User: The target is a protein tyrosine phosphatase from Bifidobacterium.

Target sequence: MHILFVCTGNISRSPMAEILAPHIFNEPSLEFSSAGTHGLHDYAISWKAERLLQRNHISQMTVDAFRSRRLTAAIAAAVA

Starting binder: NKEAEKKFDEALEKAKDMKDEDPDMANAFKDVLKALKIFNSLLSLGMAEVAKELAKKGLNGTMRVESPDGDLTVDIDIVDGNFAVYFKLHDVDQ

A model of the two together, with the target as the first chain:
């Protein structure tokens, strides 16, 4: 089962949801991703969101691996 | 999931320390945690099984859910047994 989180830019809210959800739910059958309705392409997470994730014990490796993307019909279909 | 609910509450408590430093980002983090808590509640009510049944029938679902305190609204689409969770599009960040 896949859960797609969507916000506007995909650099703060939806990336934090994507990254935090696996640690909070701790359920291997759940897969998470994110995109933005007006999303930037291939950007790092915002530095403020990065700081919040670090305070919640998310590794720098996880944060550094994130890249932003725009919500497309292909992304919506791929999570289906 | 009671373990997930405990983790939500612990994370929300830690986020309060940032409210004085950066209230906009602390609110965005709070919104994320509330959305995850909403979704966890839906799973506890059997929504994963509802999504599977809709997929078997070739049906989609849509709903709007508010947090209990009314501070957050999320739109949720159910498509082919999967979920899309939309934060209310008021732009805190890009």
């Amino acid at each position: 089962m896949h859960i797609l989180f969507v916000c506007t830019g995909n650099i703060s809210r939806s990336p934090m949801a994507e990254i935090l959800a696996p640690h909070i739910f701790n359920e291997p059958s759940l897969e998470f991703s994110s995109a933005g309705t007006h999303g930037l392409h291939d950007y790092a997470i915002s530095w403020k969101a990065e700081r919040l994730l670090q305070r919640n014990h998310i590794s720098q490796m996880t944060v550094d691996a994130f890249r932003s993307r725009r919500l497309t019909a292909a992304i919506a279909a791929a999570v289906a | 999931n009671k373990e997930a609910e405990k983790k939500f509450d612990e994370a929300l408590e830690k986020a309060k320390d940032m409210k004085d430093e950066d209230p906009d980002m602390a609110n965005a983090f709070k919104d994320v945690l509330k959305a995850l808590k909403i979704f966890n509640s839906l799973l506890s009510l059997g929504m994963a099984e509802v999504a599977k049944e809709l997929a078997k029938k070739g049906l989609n679902g849509t709903m709007r859910v508010e947090s209990p305190d009314g501070d957050l609204t999320v739109d949720i689409d159910i498509v082919d047994g999967n979920f899309a969770v939309y934060f209310k599009l008021h732009d805190v960040d890009q």

Model: All structures and outcomes here are predicted rather than measured, and real binding may differ.

User: With the starting binder as the reference, what does D22W/A28W do?

Model: This mutant is strongly disfavored by the calculation. Binder Asp22 gives up its salt bridge to target Lys48, and the tryptophan lies against target Trp47 and Arg51 instead. Binder Trp28 reaches target Ser12. The added bulk may be poor compensation for the lost charge pair.

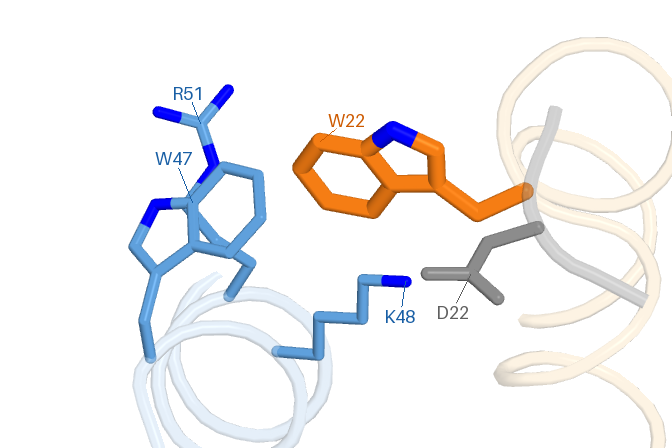
D22W beside target Trp47, Lys48 and Arg51, with the old side chain gray, the new one orange and target residues blue. Here and below, any dashes link polar atoms that lie close in one sampled model; the description keeps to bonds found in a majority of the models.

User: What about V32Q/K52Y?

Model: It is predicted to bind far more weakly. Binder Val32 normally nestles against target Arg13, Met16 and Ala17, while binder Lys52 only grazes target Met1. The mutant cannot be placed reliably, so no new contacts explain the result.

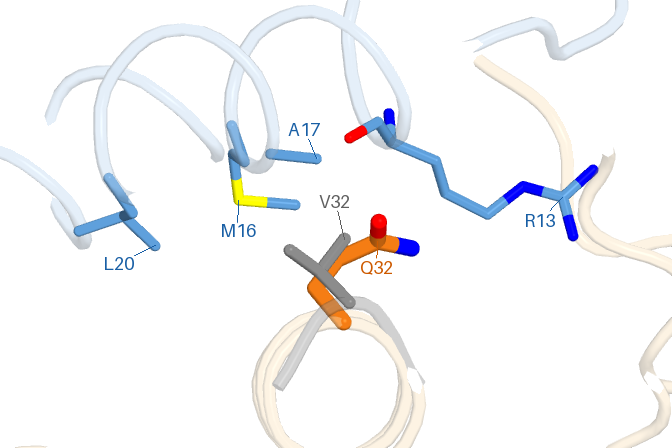
V32Q with target Arg13, Met16, Ala17 and Leu20.

User: And K7L/A11H?

Model: Predicted affinity is essentially unchanged. Binder Leu7 keeps contact with target Ile24 but loses lysine's hydrogen bond to the target His23 backbone. Binder His11 adds one to target Asn56, so gain and loss may cancel. The reference stays.

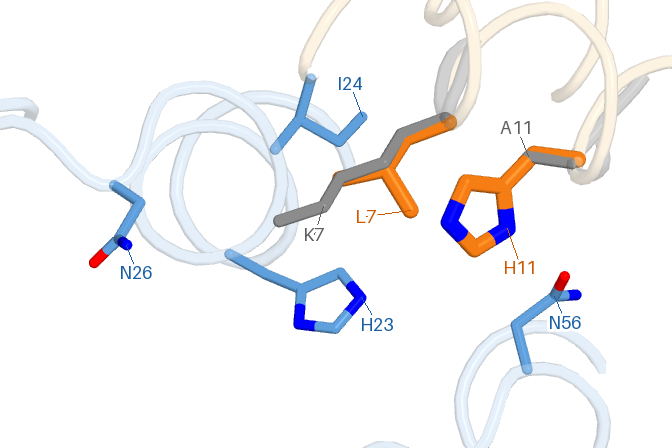
K7L/A11H near target His23, Ile24 and Asn56.

User: How does A48L/A51Y/Q94W fare?

Model: It is computed to be unfavorable. Binder Leu48 meets target Met1 as alanine did, and binder Tyr51 finds no lasting partner. At the binder's end, Trp94 loses glutamine's backbone hydrogen bond with target Ile11, which may contribute.

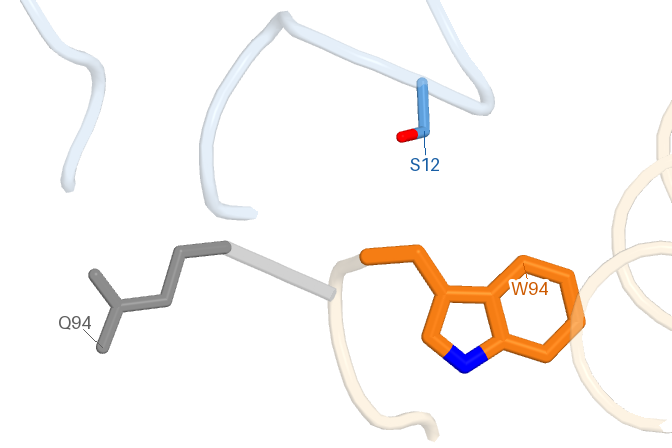
Q94W near target Ser12, with the old binder overlaid on the new pose.

User: What happens with D22Q/L36V?

Model: The pair is expected to reduce affinity sharply. Binder residue 22 trades its salt bridge with target Lys48 for a hydrogen bond to Asn56. The shorter binder Val36 meets target Phe25 in place of Phe5 and Ala21. The binder also shifts, its Lys7 and Phe8 leaving target Ile24.

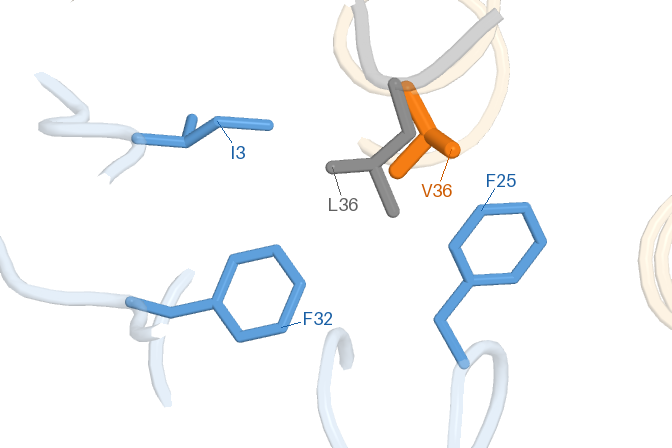
L36V with target Ile3, Phe25 and Phe32, the old binder overlaid on the new pose.

User: What about V32L/F83P?

Model: The calculation strongly disfavors it, and yields no trustworthy arrangement of the complex. In the reference, binder Phe83 pairs its backbone with target His2 and Leu4. Proline lacks an amide hydrogen and plausibly disrupts this strand pairing, though binder Leu32 could also crowd its site.

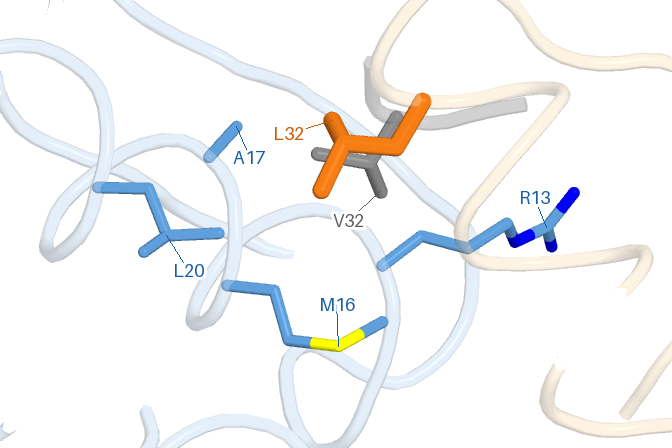
V32L with target Arg13, Met16, Ala17 and Leu20.

User: And A26V/V85I?

Model: This mutant is predicted to bind more tightly and becomes the reference. Binder Val26 reaches target Leu52, where alanine had no steady partner. Binder Ile85 retains valine's backbone bonds to target Leu4 and Val6 and its contact with Phe5, and adds Ile3. Either modest enlargement may fill spare hydrophobic space.

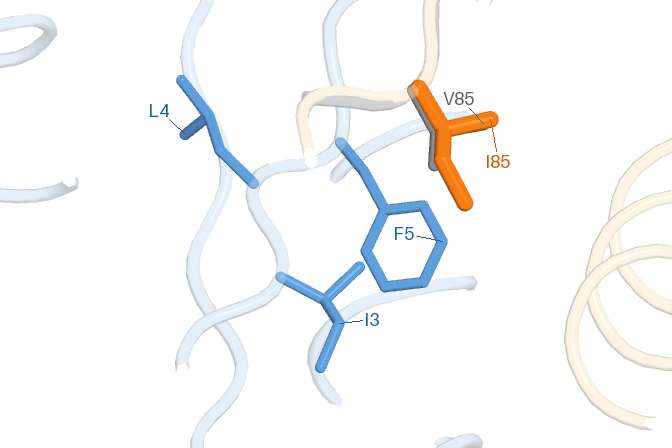
V85I beside target Ile3, Leu4 and Phe5.

User: From there, what does L33M/F87Y do?

Model: It is expected to reduce affinity. Binder Met33 engages target Leu20 and Ile24 more fully than leucine. Binder Tyr87, however, keeps target Phe5 and Val6 while losing Cys7, Arg13 and Ala17, suggesting that this site fits phenylalanine more closely.

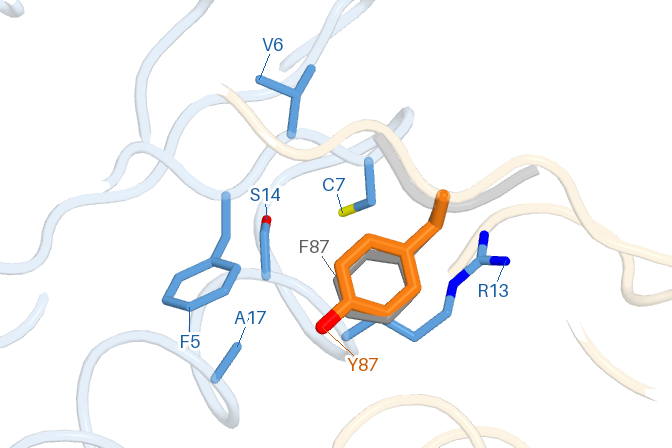
F87Y among target Phe5, Cys7, Arg13 and Ala17.

User: How about V32Y/D80L/Q94L?

Model: Much weaker binding is predicted. Binder Tyr32 leaves target Arg13 and extends to Leu20 and Ala21, while binder Phe29, Phe39 and Phe87 each lose contact with a neighbor on the target. The large ring may wedge the surfaces apart. Binder Leu80 stays against target Ala80, and binder Leu94 has no stable partner.

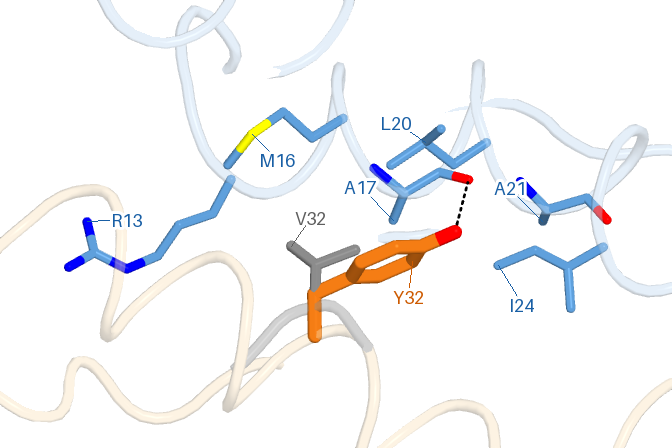
V32Y with target Arg13, Met16, Ala17, Leu20 and Ala21.

User: What comes of F29L/A84I?

Model: It is computed to be about neutral, so neither edit is kept. Binder Leu29 holds target Met16 and Leu52 but misses Leu20 and Asn56, which phenylalanine reached. Binder Ile84 sits more firmly against target Leu4 than alanine, possibly offsetting that loss.

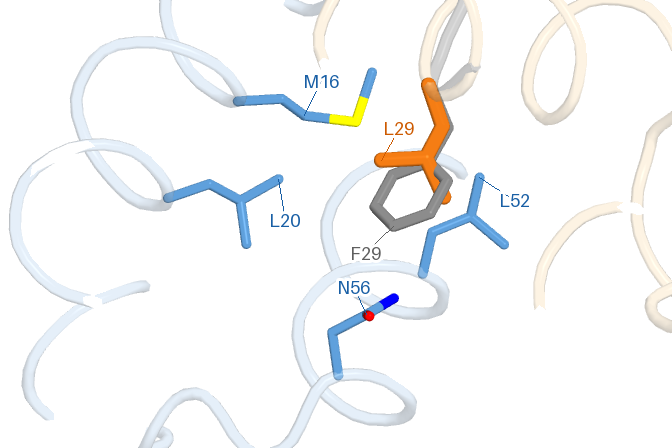
F29L among target Met16, Leu20, Leu52 and Asn56.

User: And D22Q/F87L?

Model: The calculation disfavors this mutant. Binder Gln22 still touches target Lys48 but has no charge for a salt bridge. Binder Leu87 preserves the backbone bond to target Val6, yet loses the ring's contacts with Phe5, Cys7 and Ala17. Either loss could matter.

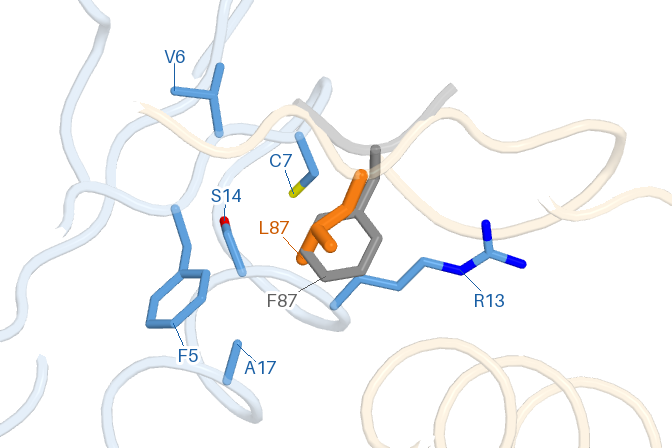
F87L with target Phe5, Val6, Arg13 and Ser14.

User: What does K14Q/M25L do?

Model: It is predicted to bind more weakly. Binder Gln14 lacks lysine's hydrogen bond to target His57. Binder Leu25 keeps target Lys48, Ala49 and Leu52 but loses Ser12, perhaps because branched leucine cannot match methionine's reach.

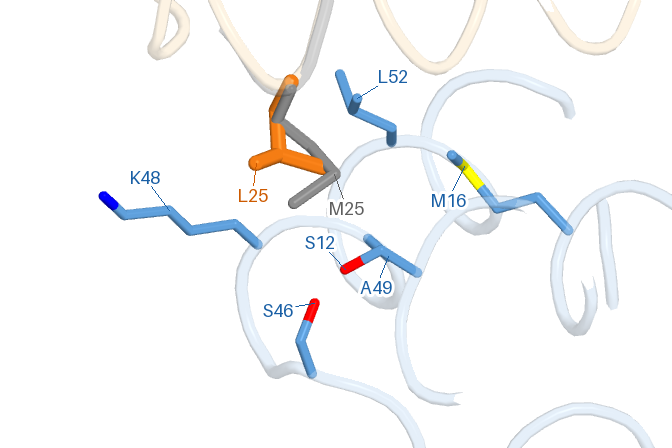
M25L near target Ser12, Lys48, Ala49 and Leu52.

User: How does E21D/D80P compare?

Model: It is computed to be highly unfavorable. Binder Asp21 retains the salt bridges to target Arg51 and Arg55, but no longer lies along those residues and Leu52 as the longer glutamate did. Binder Pro80 only brushes target Ala80, which aspartate rested against. Lost reach, a constrained loop or both may be responsible.

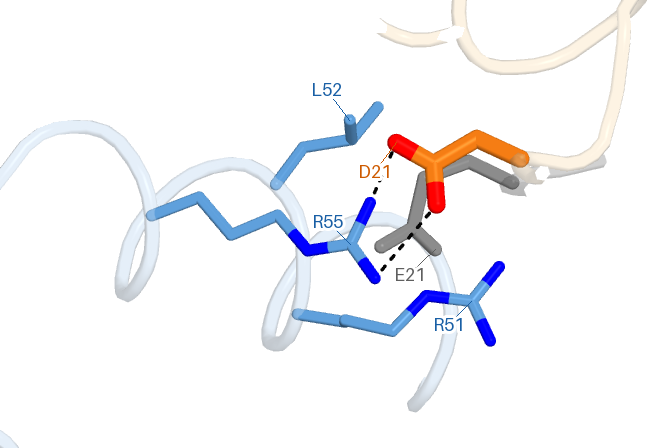
E21D beside target Arg51, Leu52 and Arg55.

User: What about A4V/F83S?

Model: These edits are expected to reduce affinity greatly. Binder Ser83 loses both phenylalanine's hydrophobic contacts with target Met1 and Ile3 and its backbone bonds to His2 and Leu4, hinting that the ring helps seat the strand. Binder Val4 also loses target Ile24, so the effects cannot be separated.

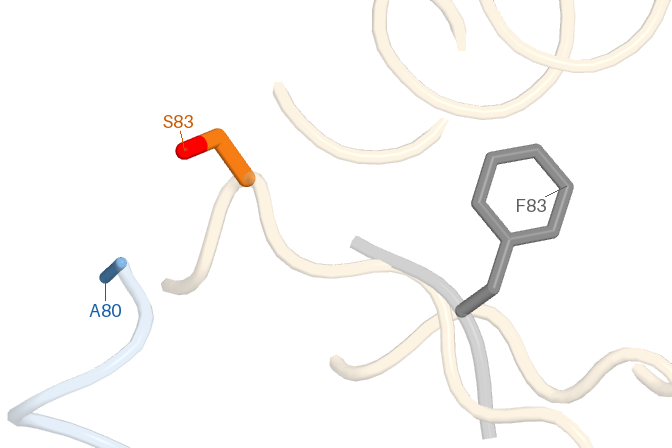
F83S with target Ala80, the old binder overlaid on the new pose.

User: And M18I/L89E?

Model: The pair is favored by the calculation and joins the reference. Binder Ile18 leans on target Arg55, as methionine did. Binder Glu89 only skims target Thr8, whereas leucine met Thr37. These contacts do not explain the gain.

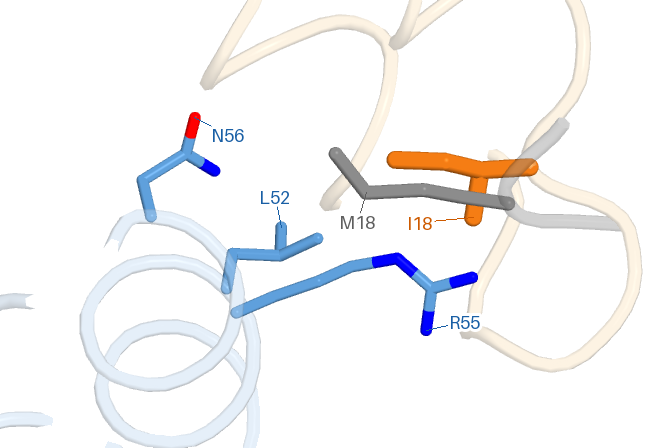
M18I near target Leu52, Arg55 and Asn56.

User: What happens with D80N/A84I/K88P?

Model: It is expected to enhance affinity, and all three edits carry forward. Binder Asn80 adds a hydrogen bond to the target Ala80 backbone, and binder Ile84 reaches target Val79 as well as Leu4. Binder Pro88 makes a backbone hydrogen bond to target Arg13, which lysine hardly met, while binder His90 and Asp93 gain bonds to target Thr8 and Ser12. Proline may steady this loop, though no mutant isolates it.

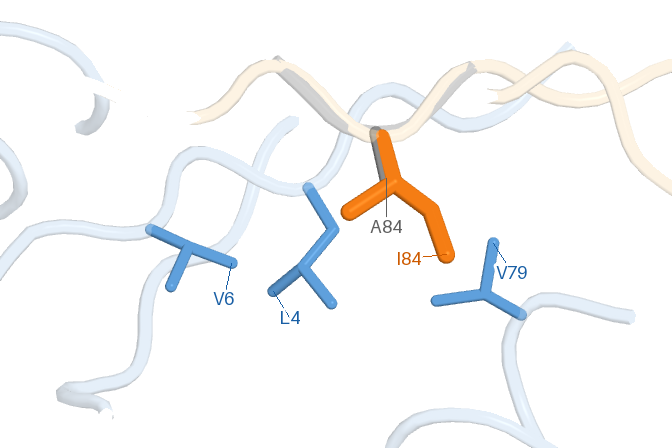
A84I beside target Leu4, Val6 and Val79.

User: How does R64K/H90S fare?

Model: The calculation shows no clear preference, and the reference stands. Binder residue 64 has no lasting target contact in either form. Binder Ser90 loses histidine's backbone bond to target Thr8 and most of its contact with Arg13, but binder Asp93 gains a salt bridge to that arginine, perhaps compensating.

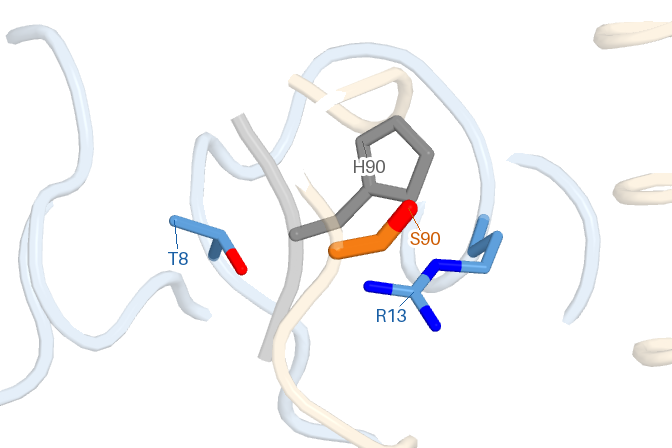
H90S with target Thr8 and Arg13.

User: Which design is best overall?

Model: The one carrying M18I/A26V/D80N/A84I/V85I/K88P/L89E, which is predicted to bind far more tightly than the start.

Its sequence: NKEAEKKFDEALEKAKDIKDEDPDMVNAFKDVLKALKIFNSLLSLGMAEVAKELAKKGLNGTMRVESPDGDLTVDIDIVNGNFIIYFPEHDVDQ

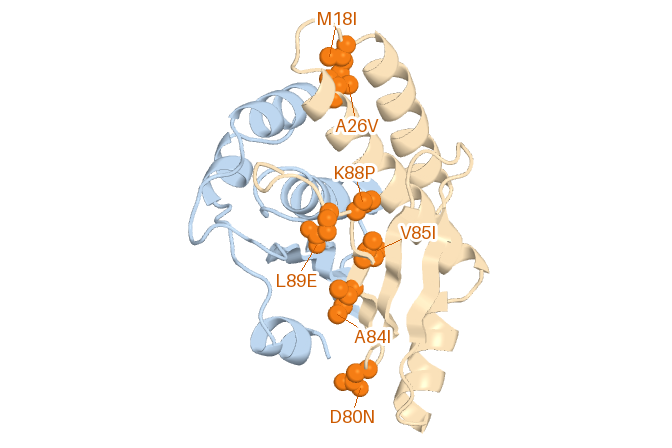
The whole final complex, with the target pale blue, the binder pale orange and side chains that differ from the start as orange spheres.

User: What does this target want from a binder?

Model: The predictions favor a binder strand that pairs with the backbone of target His2, Leu4 and Val6, with hydrophobic side chains along it and just beyond: binder Phe83, Ile85 and Phe87. Binder Asn80, Ile84 and Pro88 are favored as a group, as is the pair Ile18 and Glu89.

On the binder's second helix, they favor flexible Met25 and compact Val26 against target Leu52, small Val32 against target Met16 and Ala17, and Leu36 against target Phe5 and Ala21. The preceding loop suits acidic residues, with binder Glu21 facing target Arg51 and Arg55, and binder Asp22 facing target Lys48.

They argue against enlarging binder Val32, removing the charge of Asp22, shortening Glu21 or Leu36, putting proline or serine at 83, or using tyrosine or leucine at 87. Because every mutant combines edits, each single-position preference remains an inference.